Fitting a nanobody to a STAS/SEC14 domain-containing protein

How does a binder cover an oily patch when charged side chains lie right beside it? This site on a STAS/SEC14 domain-containing protein from Rufibacter combines a helix bearing hydrophobic and charged residues with a neighbouring stretch of strand. Burying the hydrophobic groups is favourable, but any polar group stripped of water needs a new partner.

The target sequence: MIIHSGIVTLDFDPDTEILVTEMPDVSHLAAPEVGFCLDVILDSIRGFHVEGLLLDATQSPEGAGDGANGDLARKFTEELGSTCVRKVARIGTADALGMQEAAQPQTIARPFFRDFATKPEGMRWLMDK

The starting nanobody: QVQLQESGGGLVQAGGSLRLSCAASERHVRVNLWGWFRQAPGREREFLAQIKSDDGSTYYAESVKDRTTISRDNAKNTVYLEMNNLNADDTGIYFCAASFSDRDDTRKIQLYWGQGTQVTVSS

Here is the predicted structure of the unmutated complex.
């Protein structure tokens, strides 16, 4: 019997309002599968009152997927703008998947993104409200 | 472990209709979001439709939205896909996917994929 186990793990803490996610190694997934992983995250963000999002991407090799995954990251970032998420901490990749911290003048509202080497650093930043 | 089982595949005549179902095997989980995908021979996997279990809201891929309906039955932990006016380009393996939470701990969510079911459209 073929069983497909969870690829994305999400854990929400209502006391801190932080959603911790573990992304799979996306280099083994087709773009629509990565897109659905992101939709699951968005659904959870809308189902819980999430103000901080931690994205643990340590399972993916650096630069996993060009083009299609970049477009998915851009769409995901745009969708976050319609949520209560204010900060996104990305763990374990130097690649820029989110928006640049330098923003266009005051006409763009979006969550702030920051990269961290470790979960504790990212969590501390998310908890600094 | 949760298992997703697709059914309703097989041979369909061009111009005909496809009716698929996908059921979750575990009763102690709650499905939050269902999705349907397919992969045609020599093509990339493509998203078809998704539905939220709680309010039934849907989202469809533009290429199929005019002939596709997704629905669910929460009591049976089952999602359905209906697609009309099939053609040869609809031949492929159709997969369901779902995000689940434990009924006792809704803060933890996992994503599962089905094994797929073959659909073949003949003319």

Every structure and outcome here is computed for the binding interface, and none is measured. Residues are numbered sequentially along each chain, without an antibody numbering scheme. Each variant mutates the baseline, meaning the best nanobody so far, and is compared with it.

Is there any binding benefit from T to A at position 58 together with Q to S at position 110? Yes, a predicted benefit, and this becomes the baseline. Position 58 in CDR2 has no lasting target contact either way, while position 110 in CDR3 goes from grazing target V8 and T9 to grazing H4, G6 and I7. The pose shifts, and binder R107 moves its backbone hydrogen bond from target F12 to L10. CDR3 may sit better along the strand, but neither mutation can be credited alone.

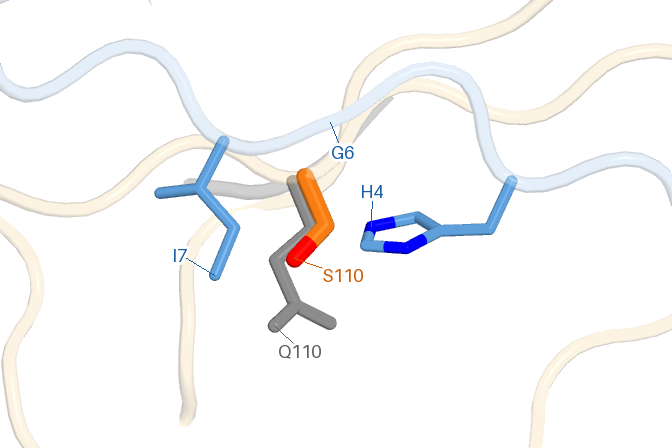
Q to S at position 110 near target H4, G6 and I7, with the old binder laid onto the new pose, the old side chain gray, the new one orange and target residues blue. Here and below, any dashes link polar atoms that lie close in one sampled model; the text follows the consensus of the predictions, so the two can differ.

What is the predicted binding consequence of S to A at position 99? Improvement, so the alanine stays. Both side chains at this CDR3 position only brush target F36 and V40, and binder Q50 gains a hydrogen bond to target D39. Removing a hydroxyl beside hydrophobic residues, while staying small, plausibly makes burial easier.

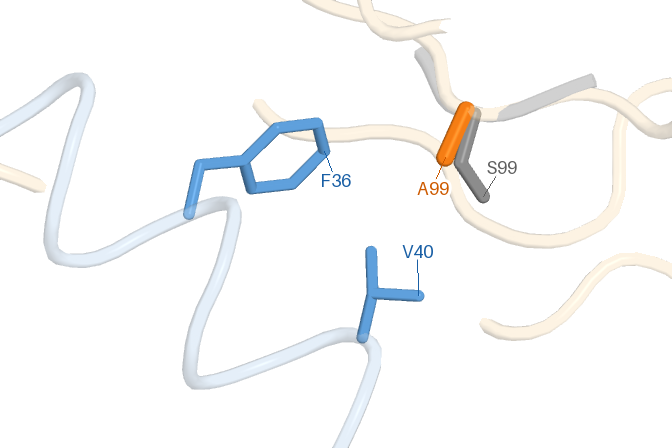
S to A at position 99, with target F36 and V40.

Suppose we make L to Y at position 33 and Y to I at position 112: is that an upgrade? No, a large predicted downgrade. In CDR1, L33 rests against target F36, D39 and V40; tyrosine keeps F36 and hydrogen-bonds to D43 but gives up the others. In CDR3, Y112 lies against target I3 and H4, whereas isoleucine only skims G6. The pose shifts, and lost packing at either position could be responsible.

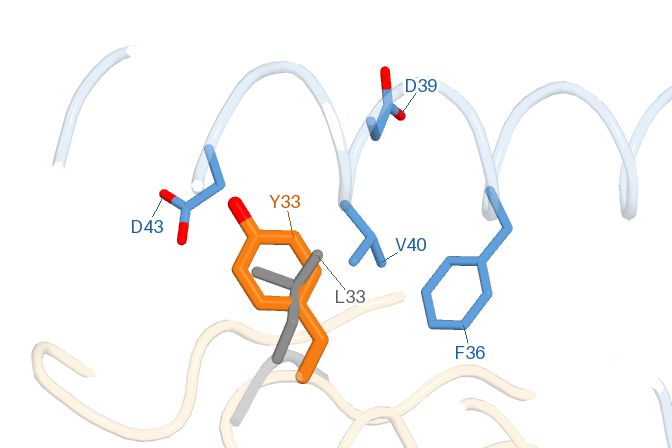
L to Y at position 33, with target F36, D39, V40 and D43.

Does a variant with G to H at position 35 and R to K at position 107 retain less affinity than the baseline? Yes, it is predicted to retain far less. Histidine in CDR1 presses on target F36, which glycine hardly reaches. In CDR3, R107 has a backbone hydrogen bond with target L10 and a salt bridge with D11, while lysine makes only glancing contact with D11. Keeping the charge does not preserve the contacts here, though the histidine's bulk may share the blame.

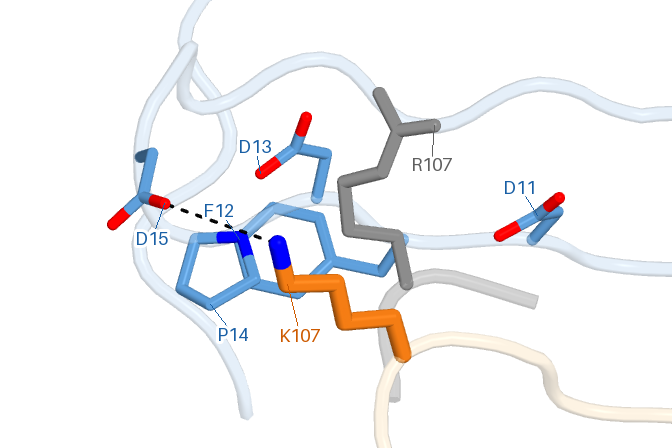
R to K at position 107 near target D11 through D15, with the old binder laid onto the new pose.

Up, down or flat: how does Y to R at position 59 affect binding? Roughly flat in the prediction, so the baseline stands. The CDR2 tyrosine has no steady partner on the target. Arginine forms a salt bridge with target D39 but also approaches the positive R46, and the attraction and repulsion may cancel.

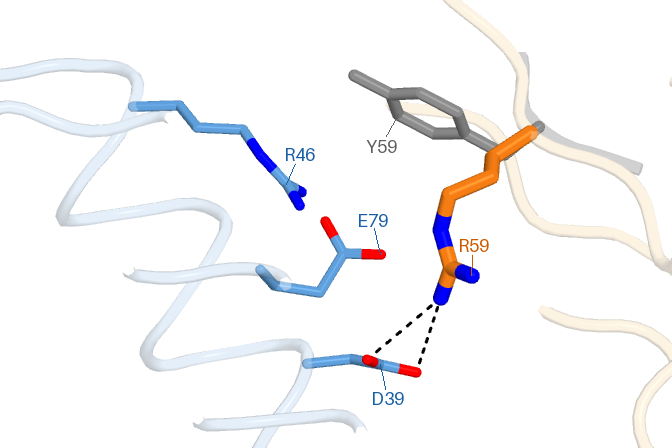
Y to R at position 59, with target D39, R46 and E79.

Does D to S at position 102 bring any binding benefit? No real benefit or harm is predicted, and it is not carried forward. Neither side chain at this CDR3 position keeps in touch with the target, which probably explains why removing the charge matters so little.

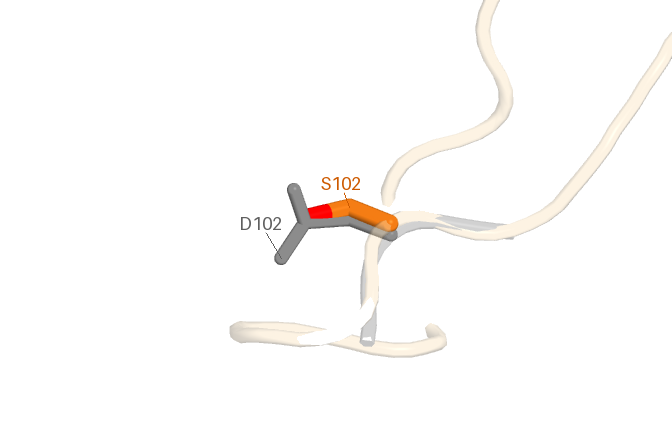
D to S at position 102, with no target residue near enough to draw.

What verdict describes binding after K to D at position 52? Decline, and the predicted drop is steep. K52 in CDR2 lies against target D43 and forms a salt bridge with it. Aspartate puts negative beside negative, and binder Q50 loses its hydrogen bond to target D39. In this baseline, nothing appears to compensate for trading attraction for repulsion.

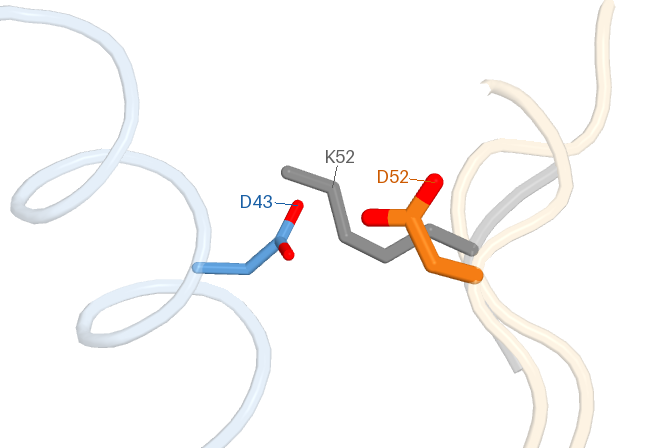
K to D at position 52, with target D43.

Suppose someone tries A to F at position 99: would binding get an upgrade? No, a severe computed downgrade. Alanine lightly touches target F36 and V40, but with phenylalanine no reliable pose emerges, so there are no new contacts to inspect. The likely reading is that this spot lacks room for a ring, however hydrophobic its neighbours.

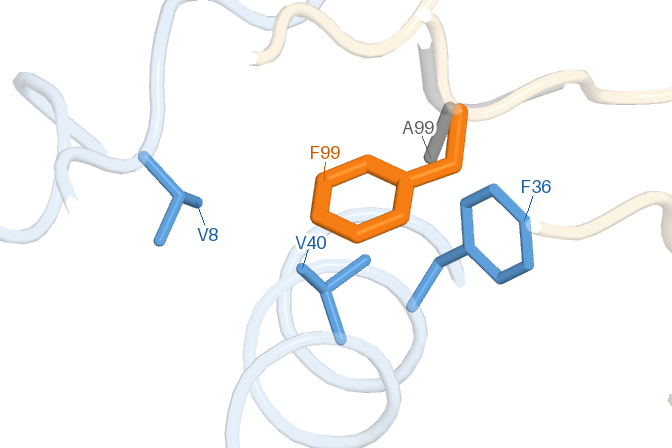
A to F at position 99, laid onto the earlier design's pose beside target V8, F36 and V40.

Does Y to H at position 112 leave less affinity than the baseline has? Yes, predicted affinity is lower. Tyrosine sits against target I3 and H4, while histidine sits against S5. Binder W113 gains a backbone hydrogen bond with target H4, but binder L111 loses its own with target S5, and binder Q50 lets go of target D39. The smaller, more polar ring seems to fit this end of the strand less well.

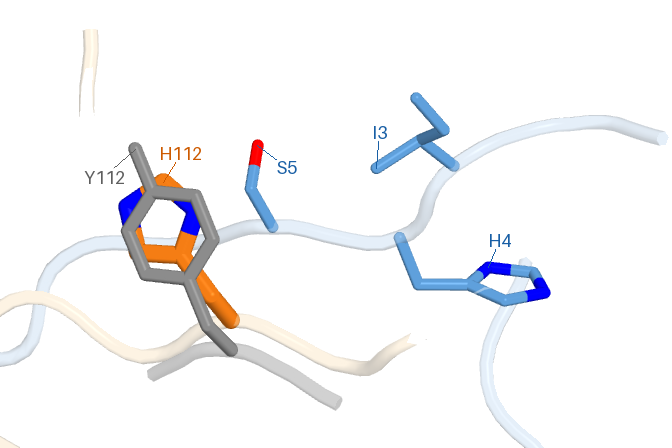
Y to H at position 112, with target I3, H4 and S5.

Is binding up, down or flat with K to D at position 52, Y to R at position 59 and T to P at position 106? Up, by prediction, and all three enter the baseline. Binder D52 touches target D43, with like charges replacing the salt bridge. Position 59, previously out of contact, now lies along target R46 despite their shared charge and forms a salt bridge with target E79. Binder Q50 adds packing against target D39, while position 106 in CDR3 has no regular contact before or after.

Recall that D52 alone fares much worse and R59 alone changes little. The bridge to target E79 may offset the repulsion, or proline may stiffen the loop, but the gain can be assigned only to the combination.

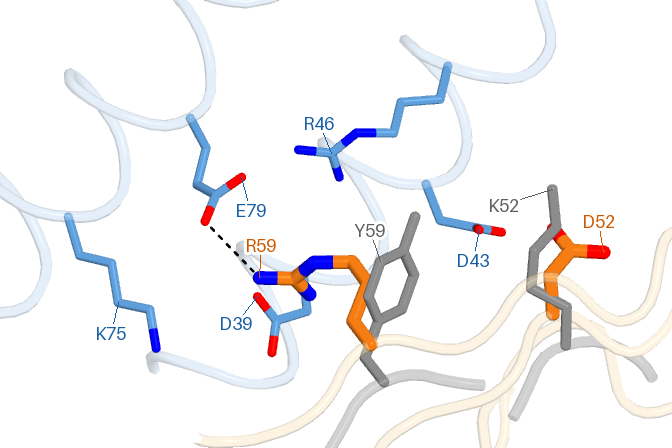
Y to R at position 59 and K to D at position 52, with target D39, D43, R46, K75 and E79.

Is there any binding benefit in S to Y at position 110? None; it is a major predicted liability. Serine sits lightly against target H4, G6 and I7, and the tyrosine variant yields no trustworthy placement on the target. A bulky ring may crowd the place where CDR3 runs beside the strand.

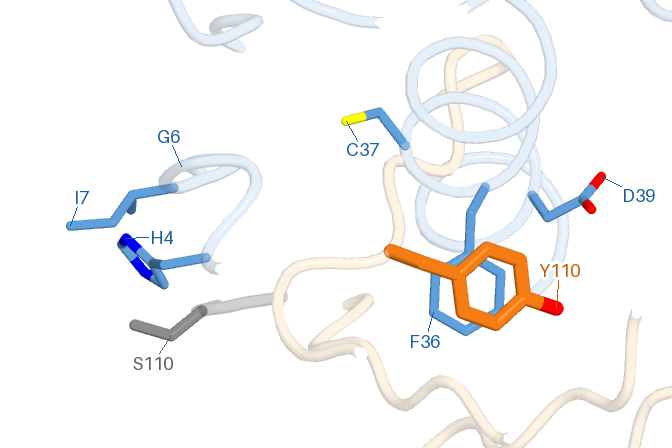
S to Y at position 110, laid onto the earlier design's pose near target H4, G6, I7 and F36.

Which verdict sums up I to T at position 109 with L to K at position 111? Decline, a large one in modelled binding. In CDR3, I109 nestles against target L10 and V40, and L111 against target V8, F36, C37 and V40, both also making backbone hydrogen bonds to the strand. The variant adopts a different pose, with threonine out of contact and lysine hydrogen-bonded to the backbone of target I108. Together, the polar replacements appear to undo the hydrophobic anchor between strand and helix.

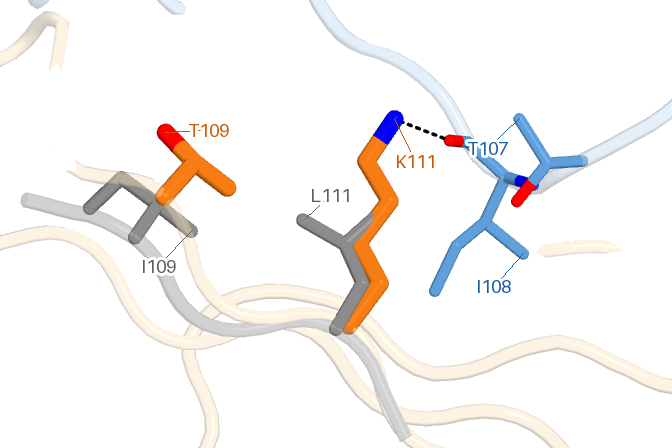
L to K at position 111 and I to T at position 109, with target T107 and I108 and the old binder laid onto the new pose.

Suppose we combine D to R at position 52 with A to W at position 97: is that an upgrade? No, a heavy downgrade is predicted. In the baseline, D52 meets target D43, and A97 in CDR3 meets target F36; the variant has no dependable pose. Arginine should suit an acidic neighbour, so suspicion falls on tryptophan's size, although the two mutations are not separated.

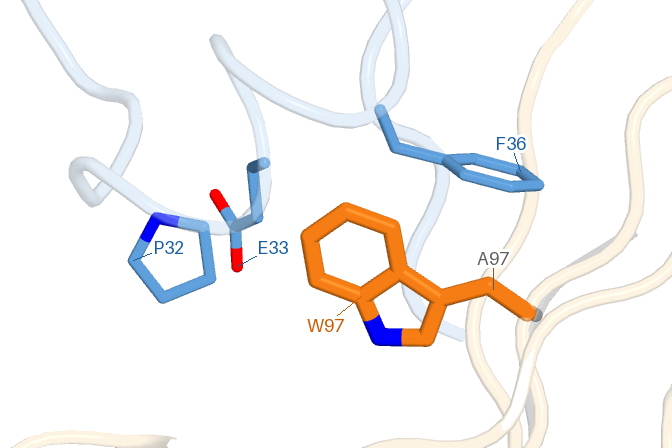
A to W at position 97, laid onto the earlier design's pose beside target P32, E33 and F36.

Does the variant with L to I at position 33 hold less affinity than the baseline? Yes, much less, as computed. Leucine reaches target F36, D39, V40 and D43, while isoleucine keeps only F36 and V40. The pose shifts, and binder D52 stops packing against target D43, although binder R59 gains a salt bridge with target D39. Because these side chains are isomers, shape is the probable cause: isoleucine branches closer to the backbone.

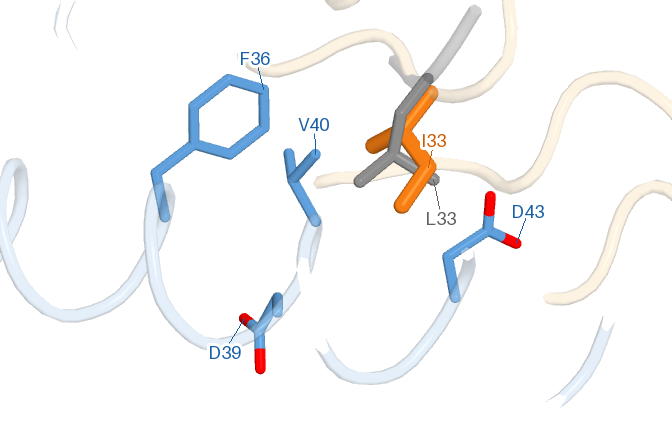
L to I at position 33, with target F36, D39, V40 and D43.

Up, down or flat for Q to K at position 50 with L to S at position 111? Predicted binding goes sharply down. In CDR2, lysine turns the hydrogen bond with target D39 into a salt bridge. Serine hydrogen-bonds to the backbone of target G6 and V8, but leucine's packing against V8, F36, C37 and V40 disappears and the pose shifts. The new polar contacts apparently cannot replace that burial, though the lysine's own effect is unknown.

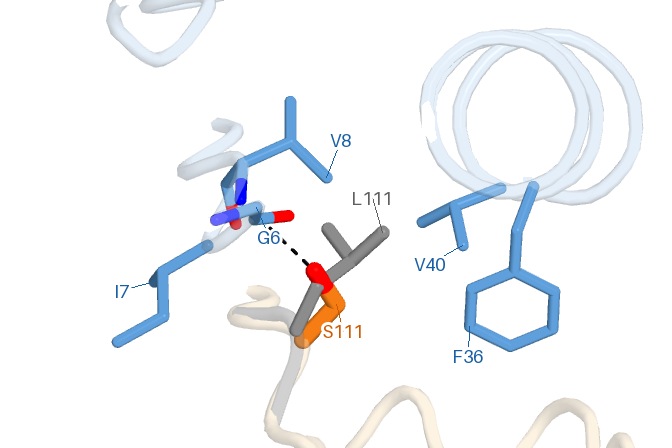
L to S at position 111 near target G6, I7, V8, F36 and V40, with the old binder laid onto the new pose.

Does binding benefit at all from L to D at position 111? No, it is expected to be a serious liability. Leucine fills the space among target V8, F36, C37 and V40, and with aspartate no convincing complex is predicted. This mutation isolates position 111, and it suggests that a short, charged side chain cannot stand in for a buried hydrocarbon.

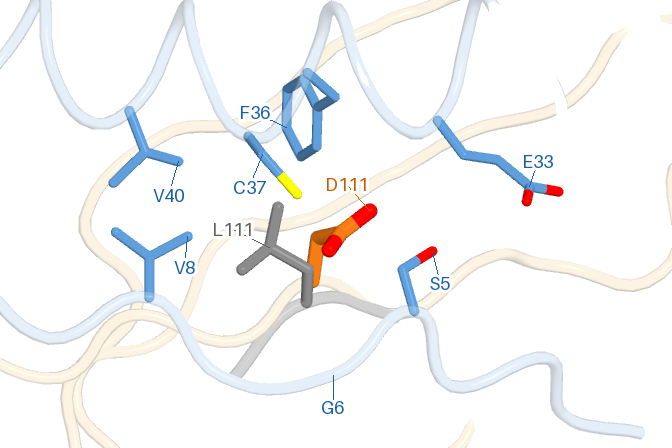
L to D at position 111, laid onto the earlier design's pose near target V8, F36, C37 and V40.

What is the a verdict on D to M at position 52, A to W at position 99 and R to L at position 107 together? Decline, with predicted binding far weaker. The baseline residues meet target D43, F36 and V40, and L10 and D11, respectively, but the variant's placement is too uncertain to read. Crowding at position 99 would echo the phenylalanine result, and leucine cannot form a salt bridge with target D11, yet no single mutation can be blamed.

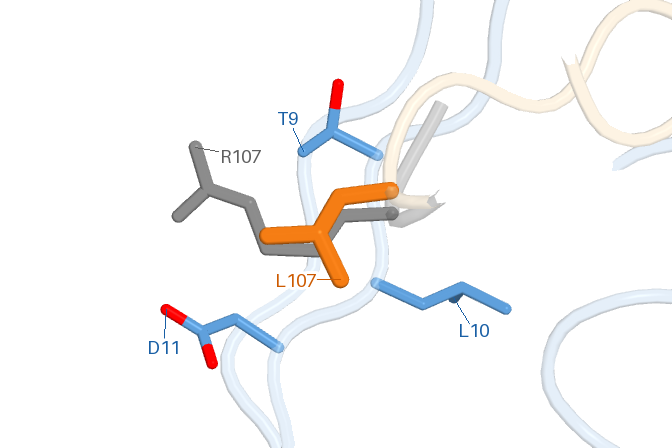
R to L at position 107, laid onto the earlier design's pose beside target T9, L10 and D11.

The best design overall carries T to A at position 58, Q to S at 110, S to A at 99, K to D at 52, Y to R at 59 and T to P at 106. It is predicted to bind far better than the starting nanobody, with a confidently modelled interface.

Its sequence: QVQLQESGGGLVQAGGSLRLSCAASERHVRVNLWGWFRQAPGREREFLAQIDSDDGSARYAESVKDRTTISRDNAKNTVYLEMNNLNADDTGIYFCAAAFSDRDDPRKISLYWGQGTQVTVSS

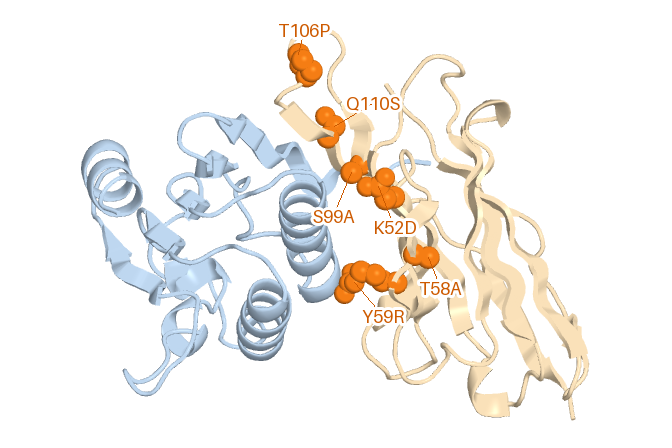
The whole final complex, with the target pale blue, the binder pale orange and side chains that differ from the start as orange spheres.

So what does this target want from a binder? The predictions favour well-fitted hydrophobic cover around target F36 and V40. Binder L111 sits between strand and helix, L33 lies across the helix, and F37, A97 and W113 help enclose the target's phenylalanine. They also favour CDR3 pairing with the target strand through the backbones of binder R107, I109 and L111, with tyrosine at 112 against target H4 and arginine at 107 bridging to target D11.

At the charged rim, binder Q50 hydrogen-bonds to target D39, and binder R45 pairs with target E33. Other charges need judging as a set: lysine at binder position 52 is preferred to aspartate as a lone exchange, yet D52 with R59 and P106 does better still.

The predictions favour keeping binder positions 99 and 110 small, and probably 35 and 97 too. They argue against polar or charged side chains at 111, and against assuming that a similar residue will serve, since even isoleucine is a poor substitute for leucine at 33.